Shaping a minibinder against an acylphosphatase

The starting design is a 90-residue minibinder that lays its first and third helices against an acylphosphatase from Marinilabiliaceae. All structures and binding effects described here come from computation, not measurement.

Target sequence: MQRVKVLVDGRVQGVGYRYFVNNEATRYGIKGYVKNLPGGQVEIDAEGEIGQLREFLESCYQGPPMSRVDQFHRKQVTPYGYTRFRILHHEDL

Starting design: SLDEEEIEDLLKEADELIDDLLKLIKKEFGKKNRKLYESAKGAVERYKKKARREKEKVKSFADKAFLFQQKFPREKSESTVRAFLEFLEQ

Predicted starting complex, target first:
């Protein structure tokens, strides 16, 4: 199990990016979350098997058709133990 | 199966996908075809109530909302809006 946090910059809010990421997480067995940040960025916290995590991150870098990923800043972090993948919304503080 | 939190995530996300799409429809047709825009607005309101009643179908609703959000900006046509309305009223 590896865990990577990603900060995504570009046209990535209001274009279905979070829903796309959630579907890809299900596809690759990834746990963690995706959320919109103030200022227009998206944050992904992804935990999974190394090969599946690599495929997931590549897909998120491509994004859905209406998105444009300009920056994809990743950082490997200590595994947390997520058991599900969440789409976090503003009220989910 | 999805747990309660995952269902709520999908409900909120579907609401946002559809609200974003309605904004695009308003931008394109709010003046050109106000009746079509008002129909879309009404259909969105009814959809939100239906999605809360039929939570077991939330993934299907979100999938369709996502499809139309990816399609409409590329095909800004009245027929695309009408197909969206037909889907929302199912």
């Amino acid at each position: 199990m590896q865990r990577v946090k990603v900060l995504v910059d570009g046209r990535v809010q209001g274009v279905g990016y979070r829903y796309f990421v959630n579907n890809e997480a299900t596809r690759y067995g990834i746990k963690g979350y995706v959320k919109n940040l103030p200022g227009g960025q998206v944050e992904i916290d992804a935990e999974g098997e190394i090969g599946q995590l690599r495929e997931f991150l590549e897909s998120c870098y491509q994004g859905p058709p209406m998105s444009r990923v300009d920056q994809f800043h990743r950082k490997q972090v200590t595994p947390y133990g997520y058991t599900r993948f969440r789409i976090l919304h503003h009220e989910d503080l | 199966s999805l747990d309660e939190e995952e269902i709520e995530d999908l409900l909120k996300e579907a609401d946002e996908l559809i609200d974003d799409l309605l904004k695009l429809i308003k931008k394109e047709f709010g003046k050109k075809n106000r009746k079509l825009y008002e129909s879309a607005k009404g259909a969105v309101e009814r959809y939100k109530k239906k999605a809360r009643r039929e939570k077991e179908k939330v993934k299907s609703f979100a999938d369709k909302a996502f499809l139309f959000q990816q399609k409409f900006p590329r095909e800004k046509s009245e027929s695309t809006v009408r197909a969206f309305l037909e889907f929302l009223e199912q």

The binder's first helix is rich in acidic residues: Glu5, Asp9, Glu13 and Glu16 form salt bridges with a set of target arginines, Arg18, Arg84 and Arg86. On the third helix, Phe66 nestles against target Gly16, Tyr19, Phe20 and Pro64, while Gln69, Gln70 and Pro73 meet the target loops carrying Val15 and Met66. Both helices touch target Tyr19. Each variant is compared with the reference, the best design so far.

Does Glu13→Asn/Glu16→Lys give the target a stronger partner than the starting design? No, a far weaker one is predicted. Both binder glutamates pair with target Arg18, and Glu13 also touches target Tyr19 and Ile87 and hydrogen-bonds to His89. The variant cannot be placed reliably on the target. Removing two negative charges and adding a positive one beside an arginine is a plausible cause.

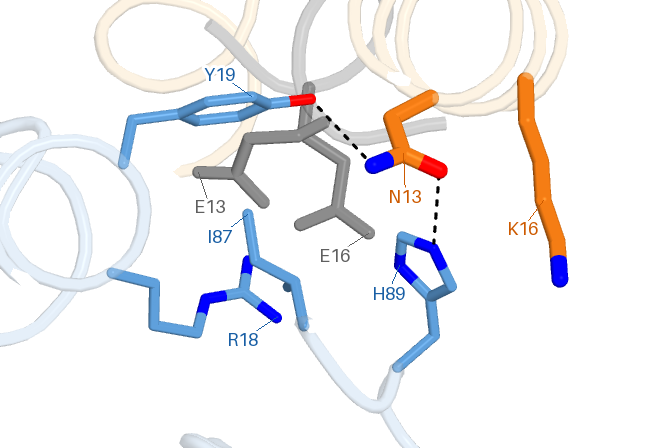
Glu13→Asn/Glu16→Lys near target Arg18, Tyr19, Ile87 and His89, with old side chains gray, new ones orange and target residues blue. These views use one predicted model apiece and draw its polar contacts as dashes; a bond that most other predictions lack is treated as absent in the text.

True or false: Gln69→Met weakens binding. False, predicted binding strengthens, and this variant becomes the reference. The binder's glutamine hydrogen-bonds to the backbone of target Gly14 and Gly16 and touches Val15. Methionine gives up those bonds and lies against Gly14 and Val15, suggesting that a flexible, nonpolar side chain suits this loop better.

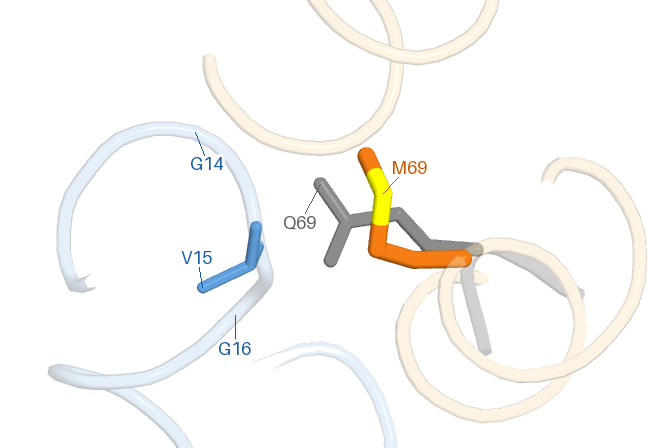
Gln69→Met beside target Gly14, Val15 and Gly16.

If the reference acquires Pro73→Ala, which way does binding move? Probably nowhere; the prediction stays flat, and the change is not kept. Alanine touches target Met66 just as proline does. Elsewhere, binder Leu24 and Met69 gain contact with that methionine while Arg74 loses it, shifts that may roughly cancel.

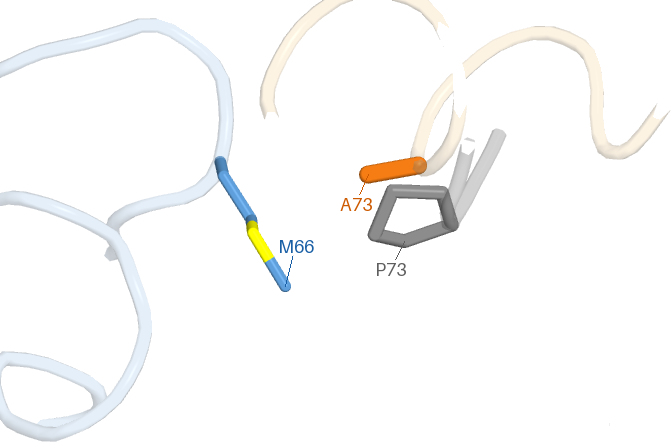
Pro73→Ala beside target Met66.

Does Glu13→Phe/Arg74→Lys make a stronger partner than the reference? No, the modelled partner is much weaker, with no dependable bound arrangement. Phenylalanine cannot reproduce Glu13's salt bridge to target Arg18 or its side-chain hydrogen bond to His89. This again suggests that Glu13 matters, although replacing binder Arg74, which leans on target Met66, may contribute.

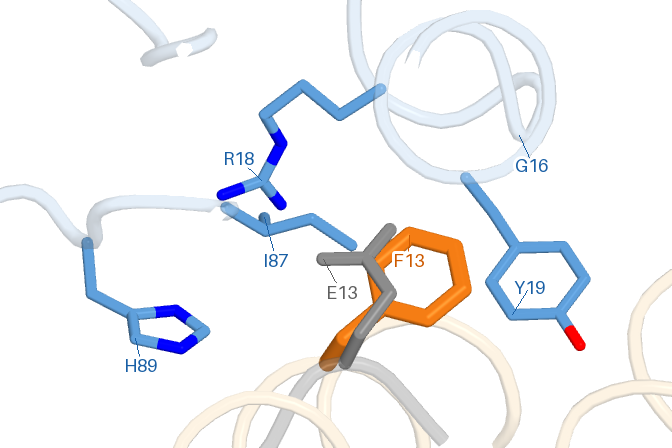
Glu13→Phe among target Arg18, Tyr19, Ile87 and His89.

True or false: Met69→Trp makes a weaker binder. True, computed binding falls sharply. Tryptophan keeps the contacts with target Gly14 and Val15 and even hydrogen-bonds to the Gly14 backbone. However, binder Gln70 loses its bond to the target's Val15 backbone, and binder Glu13 loses a backbone bond to target His89. The bulky ring may keep the rest of the interface from seating properly.

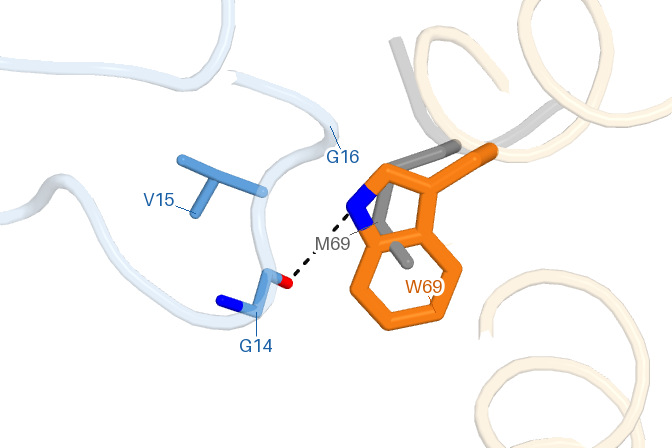
Met69→Trp beside target Gly14, Val15 and Gly16.

Suppose the reference takes on Pro73→Met: where does binding go? It is expected to stay about level, so proline remains. Methionine reaches target Val15 as well as Met66, but binder Gln70 loses touch with target Pro65, and binder Arg74 with target Met66. With alanine also neutral, position 73 appears tolerant of different nonpolar side chains.

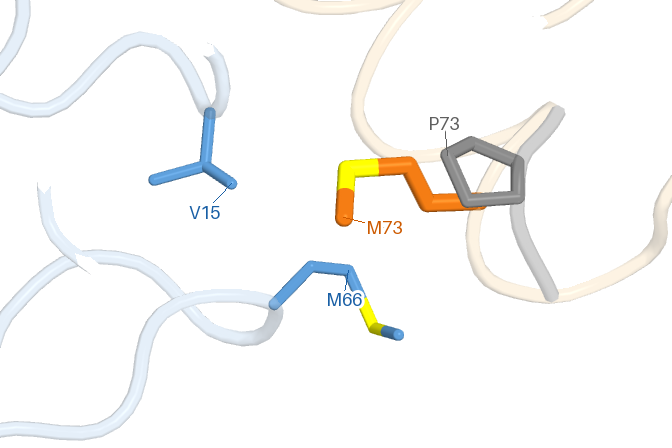
Pro73→Met beside target Val15 and Met66.

Does Glu6→Gln offer the target a stronger partner? Yes, a stronger one is predicted, and the change joins Met69 in the reference. The binder's glutamate only grazes target Arg84, whereas glutamine hydrogen-bonds to the backbone of target Phe85, in a strand. An amide can donate a hydrogen bond and a carboxylate cannot, which may explain the gain.

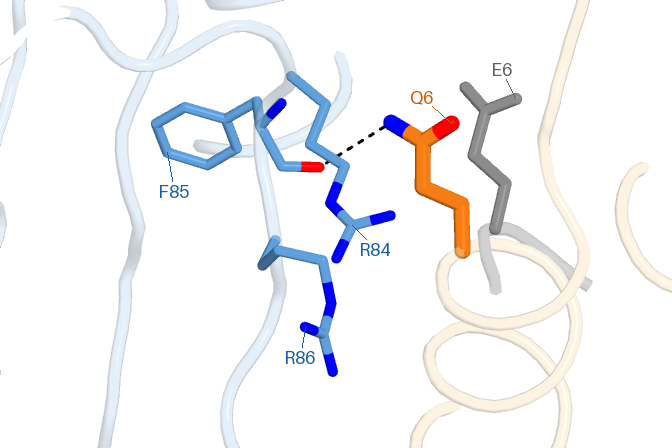
Glu6→Gln beside target Arg84, Phe85 and Arg86.

True or false: Leu10→Tyr/Lys59→Met loosens the binder's hold. True, the modelled hold is far weaker. Tyrosine keeps leucine's contact with target Tyr19 and adds a hydrogen bond to Asn22. Methionine scarcely reaches Tyr19, which the lysine both rests against and hydrogen-bonds to. Extra bulk at binder position 10 or lost contact at 59 could be responsible; this pair cannot separate them.

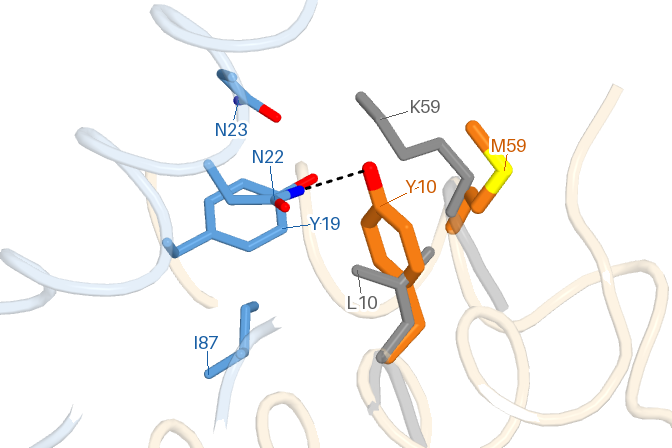
Leu10→Tyr/Lys59→Met around target Tyr19, Asn22, Asn23 and Ile87.

If Glu4→Pro/Phe61→Tyr enters the reference, which direction does binding take? Upward, according to the prediction, and both changes are carried forward. Neither binder position makes steady contact with the target before or after. Binder Lys12 even loses a salt bridge to target Asp92, and binder Leu17 its contact with target Tyr19. The contacts do not explain this gain, and neither change can be credited alone.

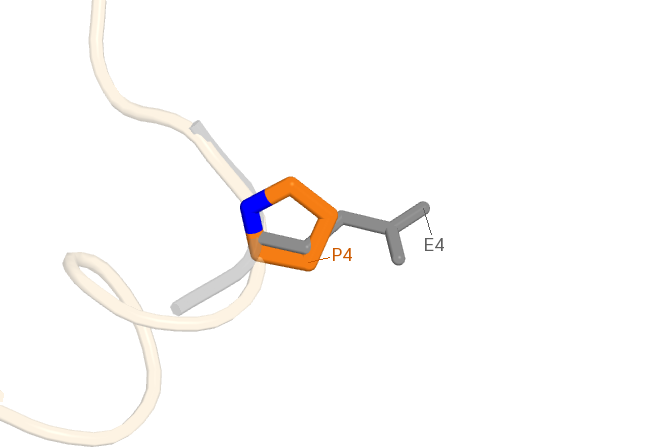
Glu4→Pro, with no target residue close enough to be drawn.

Does Glu5→Asp/Asp9→Glu give the target a stronger partner? No, it is computed to be weaker. Binder Glu5 forms salt bridges with target Arg84 and Arg86, but the shorter aspartate merely brushes Arg84. The longer Glu9 now pairs with both arginines, while binder Gln6 loses its bond to target Phe85. Since total charge is unchanged, the placement of the charges seems to matter.

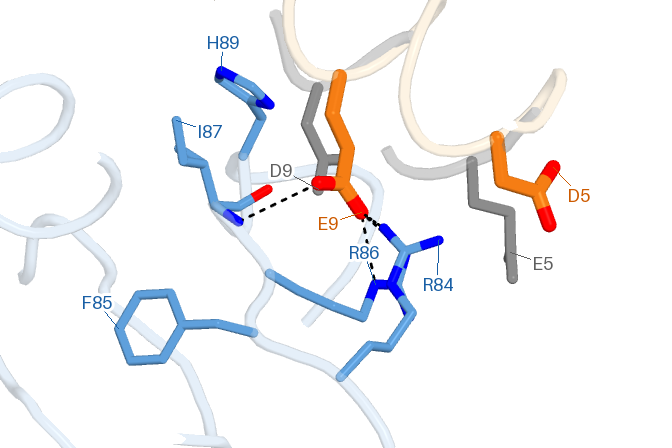
Glu5→Asp/Asp9→Glu along target Arg84, Phe85, Arg86 and Ile87.

True or false: Glu5→Gln/Gln70→Tyr reduces affinity. True, predicted affinity drops. The neutral Gln5 still touches target Arg86 but forms neither salt bridge. Tyr70 rests on target Pro65 and lacks glutamine's hydrogen bonds to the backbone of target Val15 and Met66. Each binder helix thus loses polar contacts, and either loss could account for the decline.

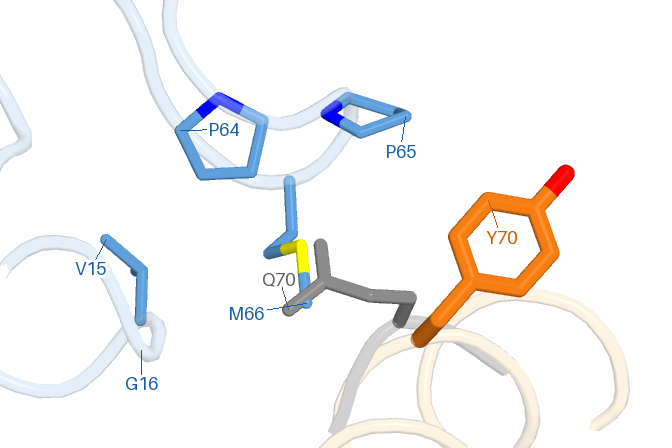
Gln70→Tyr beside target Val15, Pro64, Pro65 and Met66.

Were the reference to acquire Asp9→Glu alone, how would binding move? Downward, the computation indicates. Glutamate keeps the salt bridge to target Arg86 and the bond to the Ile87 backbone, and adds a bridge to Arg84. Meanwhile, binder Asp3 loses its own bridge to Arg84, and binder Glu5 no longer lies snugly against either arginine. The longer side chain seems to compete with its neighbours.

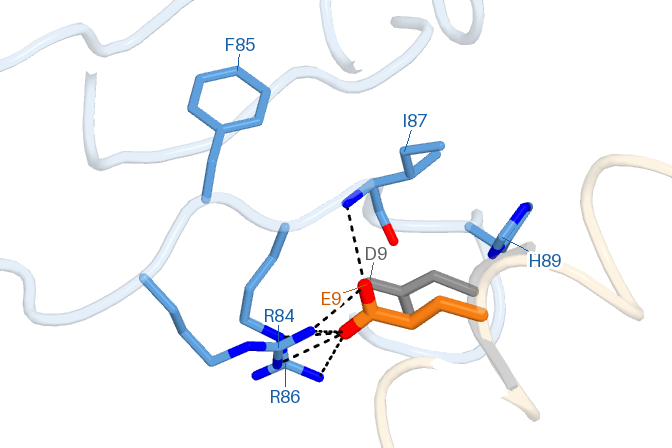
Asp9→Glu beside target Arg84, Arg86 and Ile87.

Does Asp9→Met/Lys59→His yield a stronger partner than the reference? No, a far weaker one is predicted, and the binder shifts on the target. Position 9 leaves target Arg86 and Ile87 for Gly16, position 59 leaves target Tyr19 for Met66, and binder Glu5 loses its bridge to target Arg84. Losing aspartate's charge may unmoor the first helix, though the histidine could share the blame.

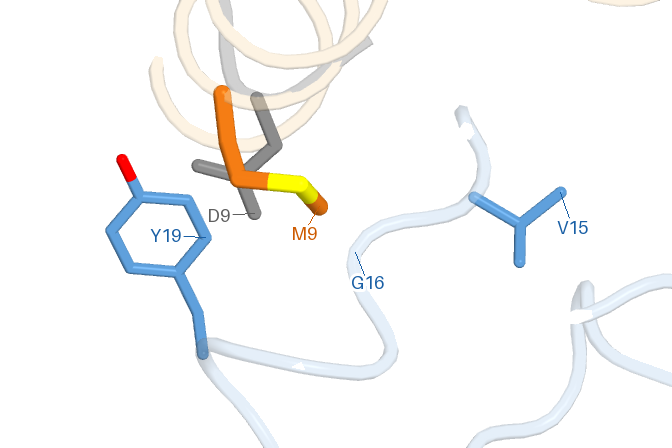
Asp9→Met near target Val15, Gly16 and Tyr19, with the old binder laid onto the new pose.

True or false: Asp63→Gly/Met69→Val weakens binding. False; modelled binding barely shifts, and the reference stands. Valine preserves methionine's contact with target Val15. Glycine gives up aspartate's hydrogen bonds to target Tyr19, and binder Lys59 loses its bond to that residue too. Unless the changes offset each other, those bonds add little and a smaller nonpolar residue suffices at 69.

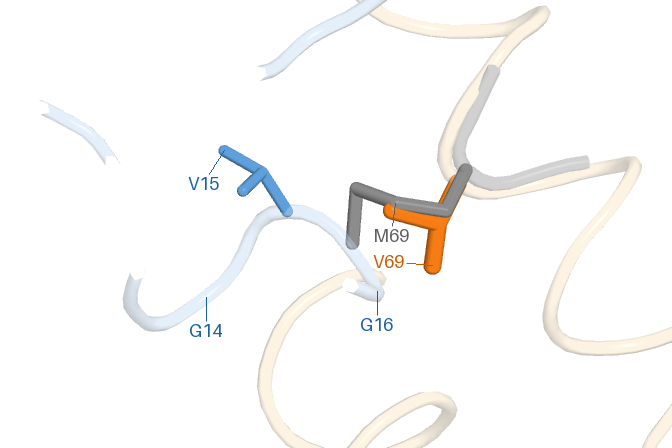
Met69→Val beside target Gly14, Val15 and Gly16.

With Phe66→Leu in the reference, where would binding head? Steeply downward, by prediction. Leucine still touches target Gly16 and Tyr19 but misses Phe20 and Pro64, which the ring reaches. Binder Met69 also parts from target Val15, and binder Gln70 loses its bonds to the target backbone. The aromatic ring probably fills this hydrophobic patch and helps position the next turn of the helix.

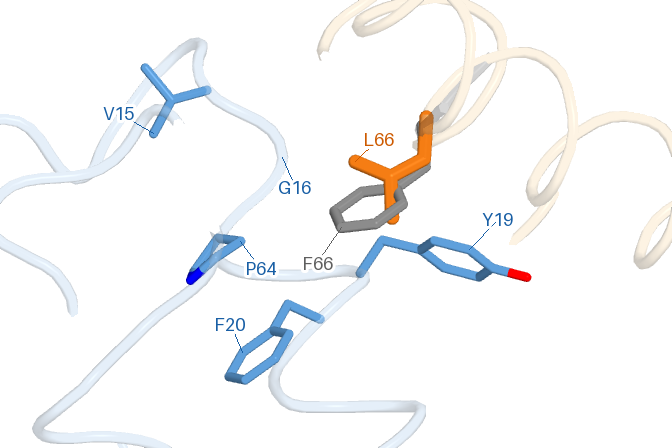
Phe66→Leu among target Gly16, Tyr19, Phe20 and Pro64.

Does Gln70→Gly leave the target with a stronger partner? No, a weaker one is expected. Glycine hardly meets target Met66, whereas glutamine lies along Pro65 and Met66 and hydrogen-bonds to the backbone of Val15 and Met66. This single change suggests that linking the two target loops is useful, although glycine may also loosen the binder's helix.

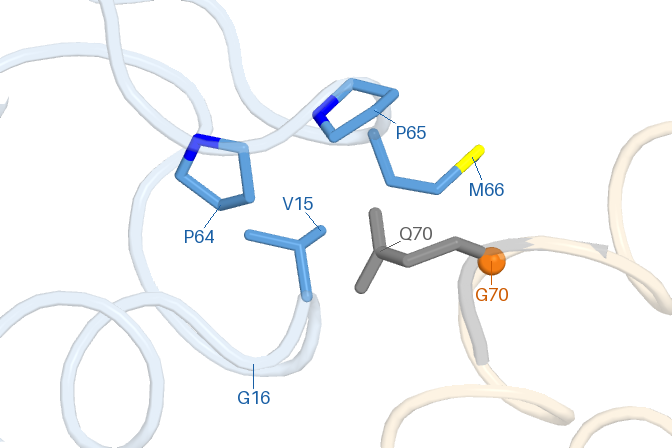
Gln70→Gly beside target Val15, Pro65 and Met66.

True or false: Gln6→Val makes a weaker binder. True, it is weaker in the prediction. Valine only skims target Arg84 and Phe85, and its side chain cannot make glutamine's hydrogen bond to the Phe85 backbone. Both valine and glutamate fare worse than glutamine here, which points to that bond, beyond the mere removal of charge, as the benefit.

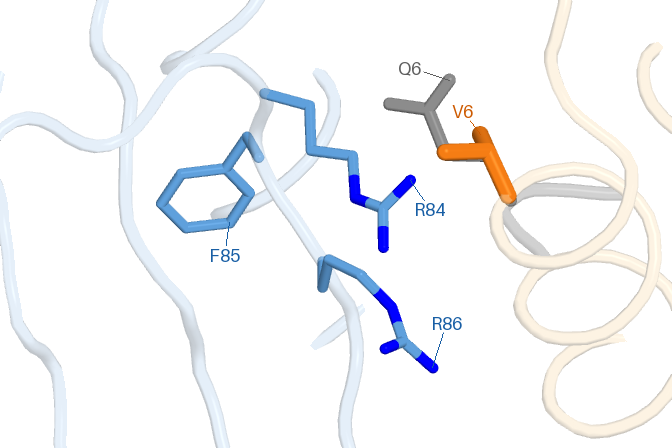
Gln6→Val beside target Arg84, Phe85 and Arg86.

If the reference picks up Asp63→Tyr, which way does binding go? Probably nowhere; computed binding holds level, and the change is not adopted. Tyrosine rests against target Tyr19 in place of aspartate's hydrogen bonds, and binder Lys59 again loses its bond to Tyr19. Together with the glycine variant, this suggests that position 63 is permissive.

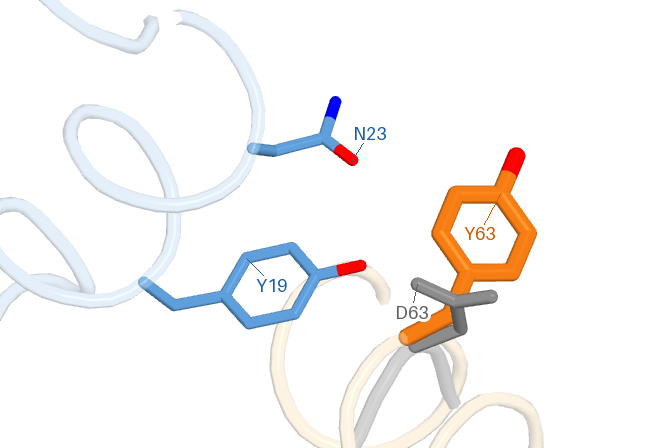
Asp63→Tyr beside target Tyr19 and Asn23.

The best design overall carries Glu4→Pro/Glu6→Gln/Phe61→Tyr/Gln69→Met. It is predicted to bind far better than the starting design, and its interface is modelled with confidence.

Final design: SLDPEQIEDLLKEADELIDDLLKLIKKEFGKKNRKLYESAKGAVERYKKKARREKEKVKSYADKAFLFMQKFPREKSESTVRAFLEFLEQ

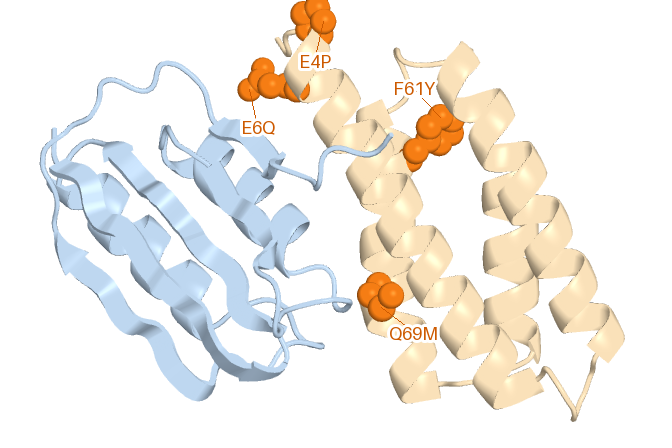
The whole final complex, with the target pale blue, the binder pale orange and the side chains that differ from the start as orange spheres.

On the binder's third helix, the predictions favor phenylalanine at 66, against target Gly16, Tyr19, Phe20 and Pro64. Beside it they favor a moderately sized nonpolar residue at 69, touching target Val15, and glutamine at 70, bonding to the backbone of two target loops. Positions 63 and 73 appear to allow more freedom.

On the first helix, the predictions favor acidic side chains of suitable reach: Glu5 and Asp9 for target Arg84 and Arg86, and Glu13 and Glu16 for target Arg18, although only Asp9 is tested alone. Position 6 does best with glutamine, whose amide reaches the target's Phe85 backbone. Binder Pro4 and Tyr61 are favored as a pair, for reasons the contacts leave open.

The predictions argue against shrinking binder position 66 to leucine, placing tryptophan at 69, lengthening Asp9, removing the amides at 6 and 70, or stripping the acids that face the target's arginines. They also discourage the joint replacement of Leu10 and Lys59 with tyrosine and methionine around target Tyr19. An added hydrogen bond or salt bridge is no guarantee of better predicted binding, so each new contact should be weighed against what its neighbours lose.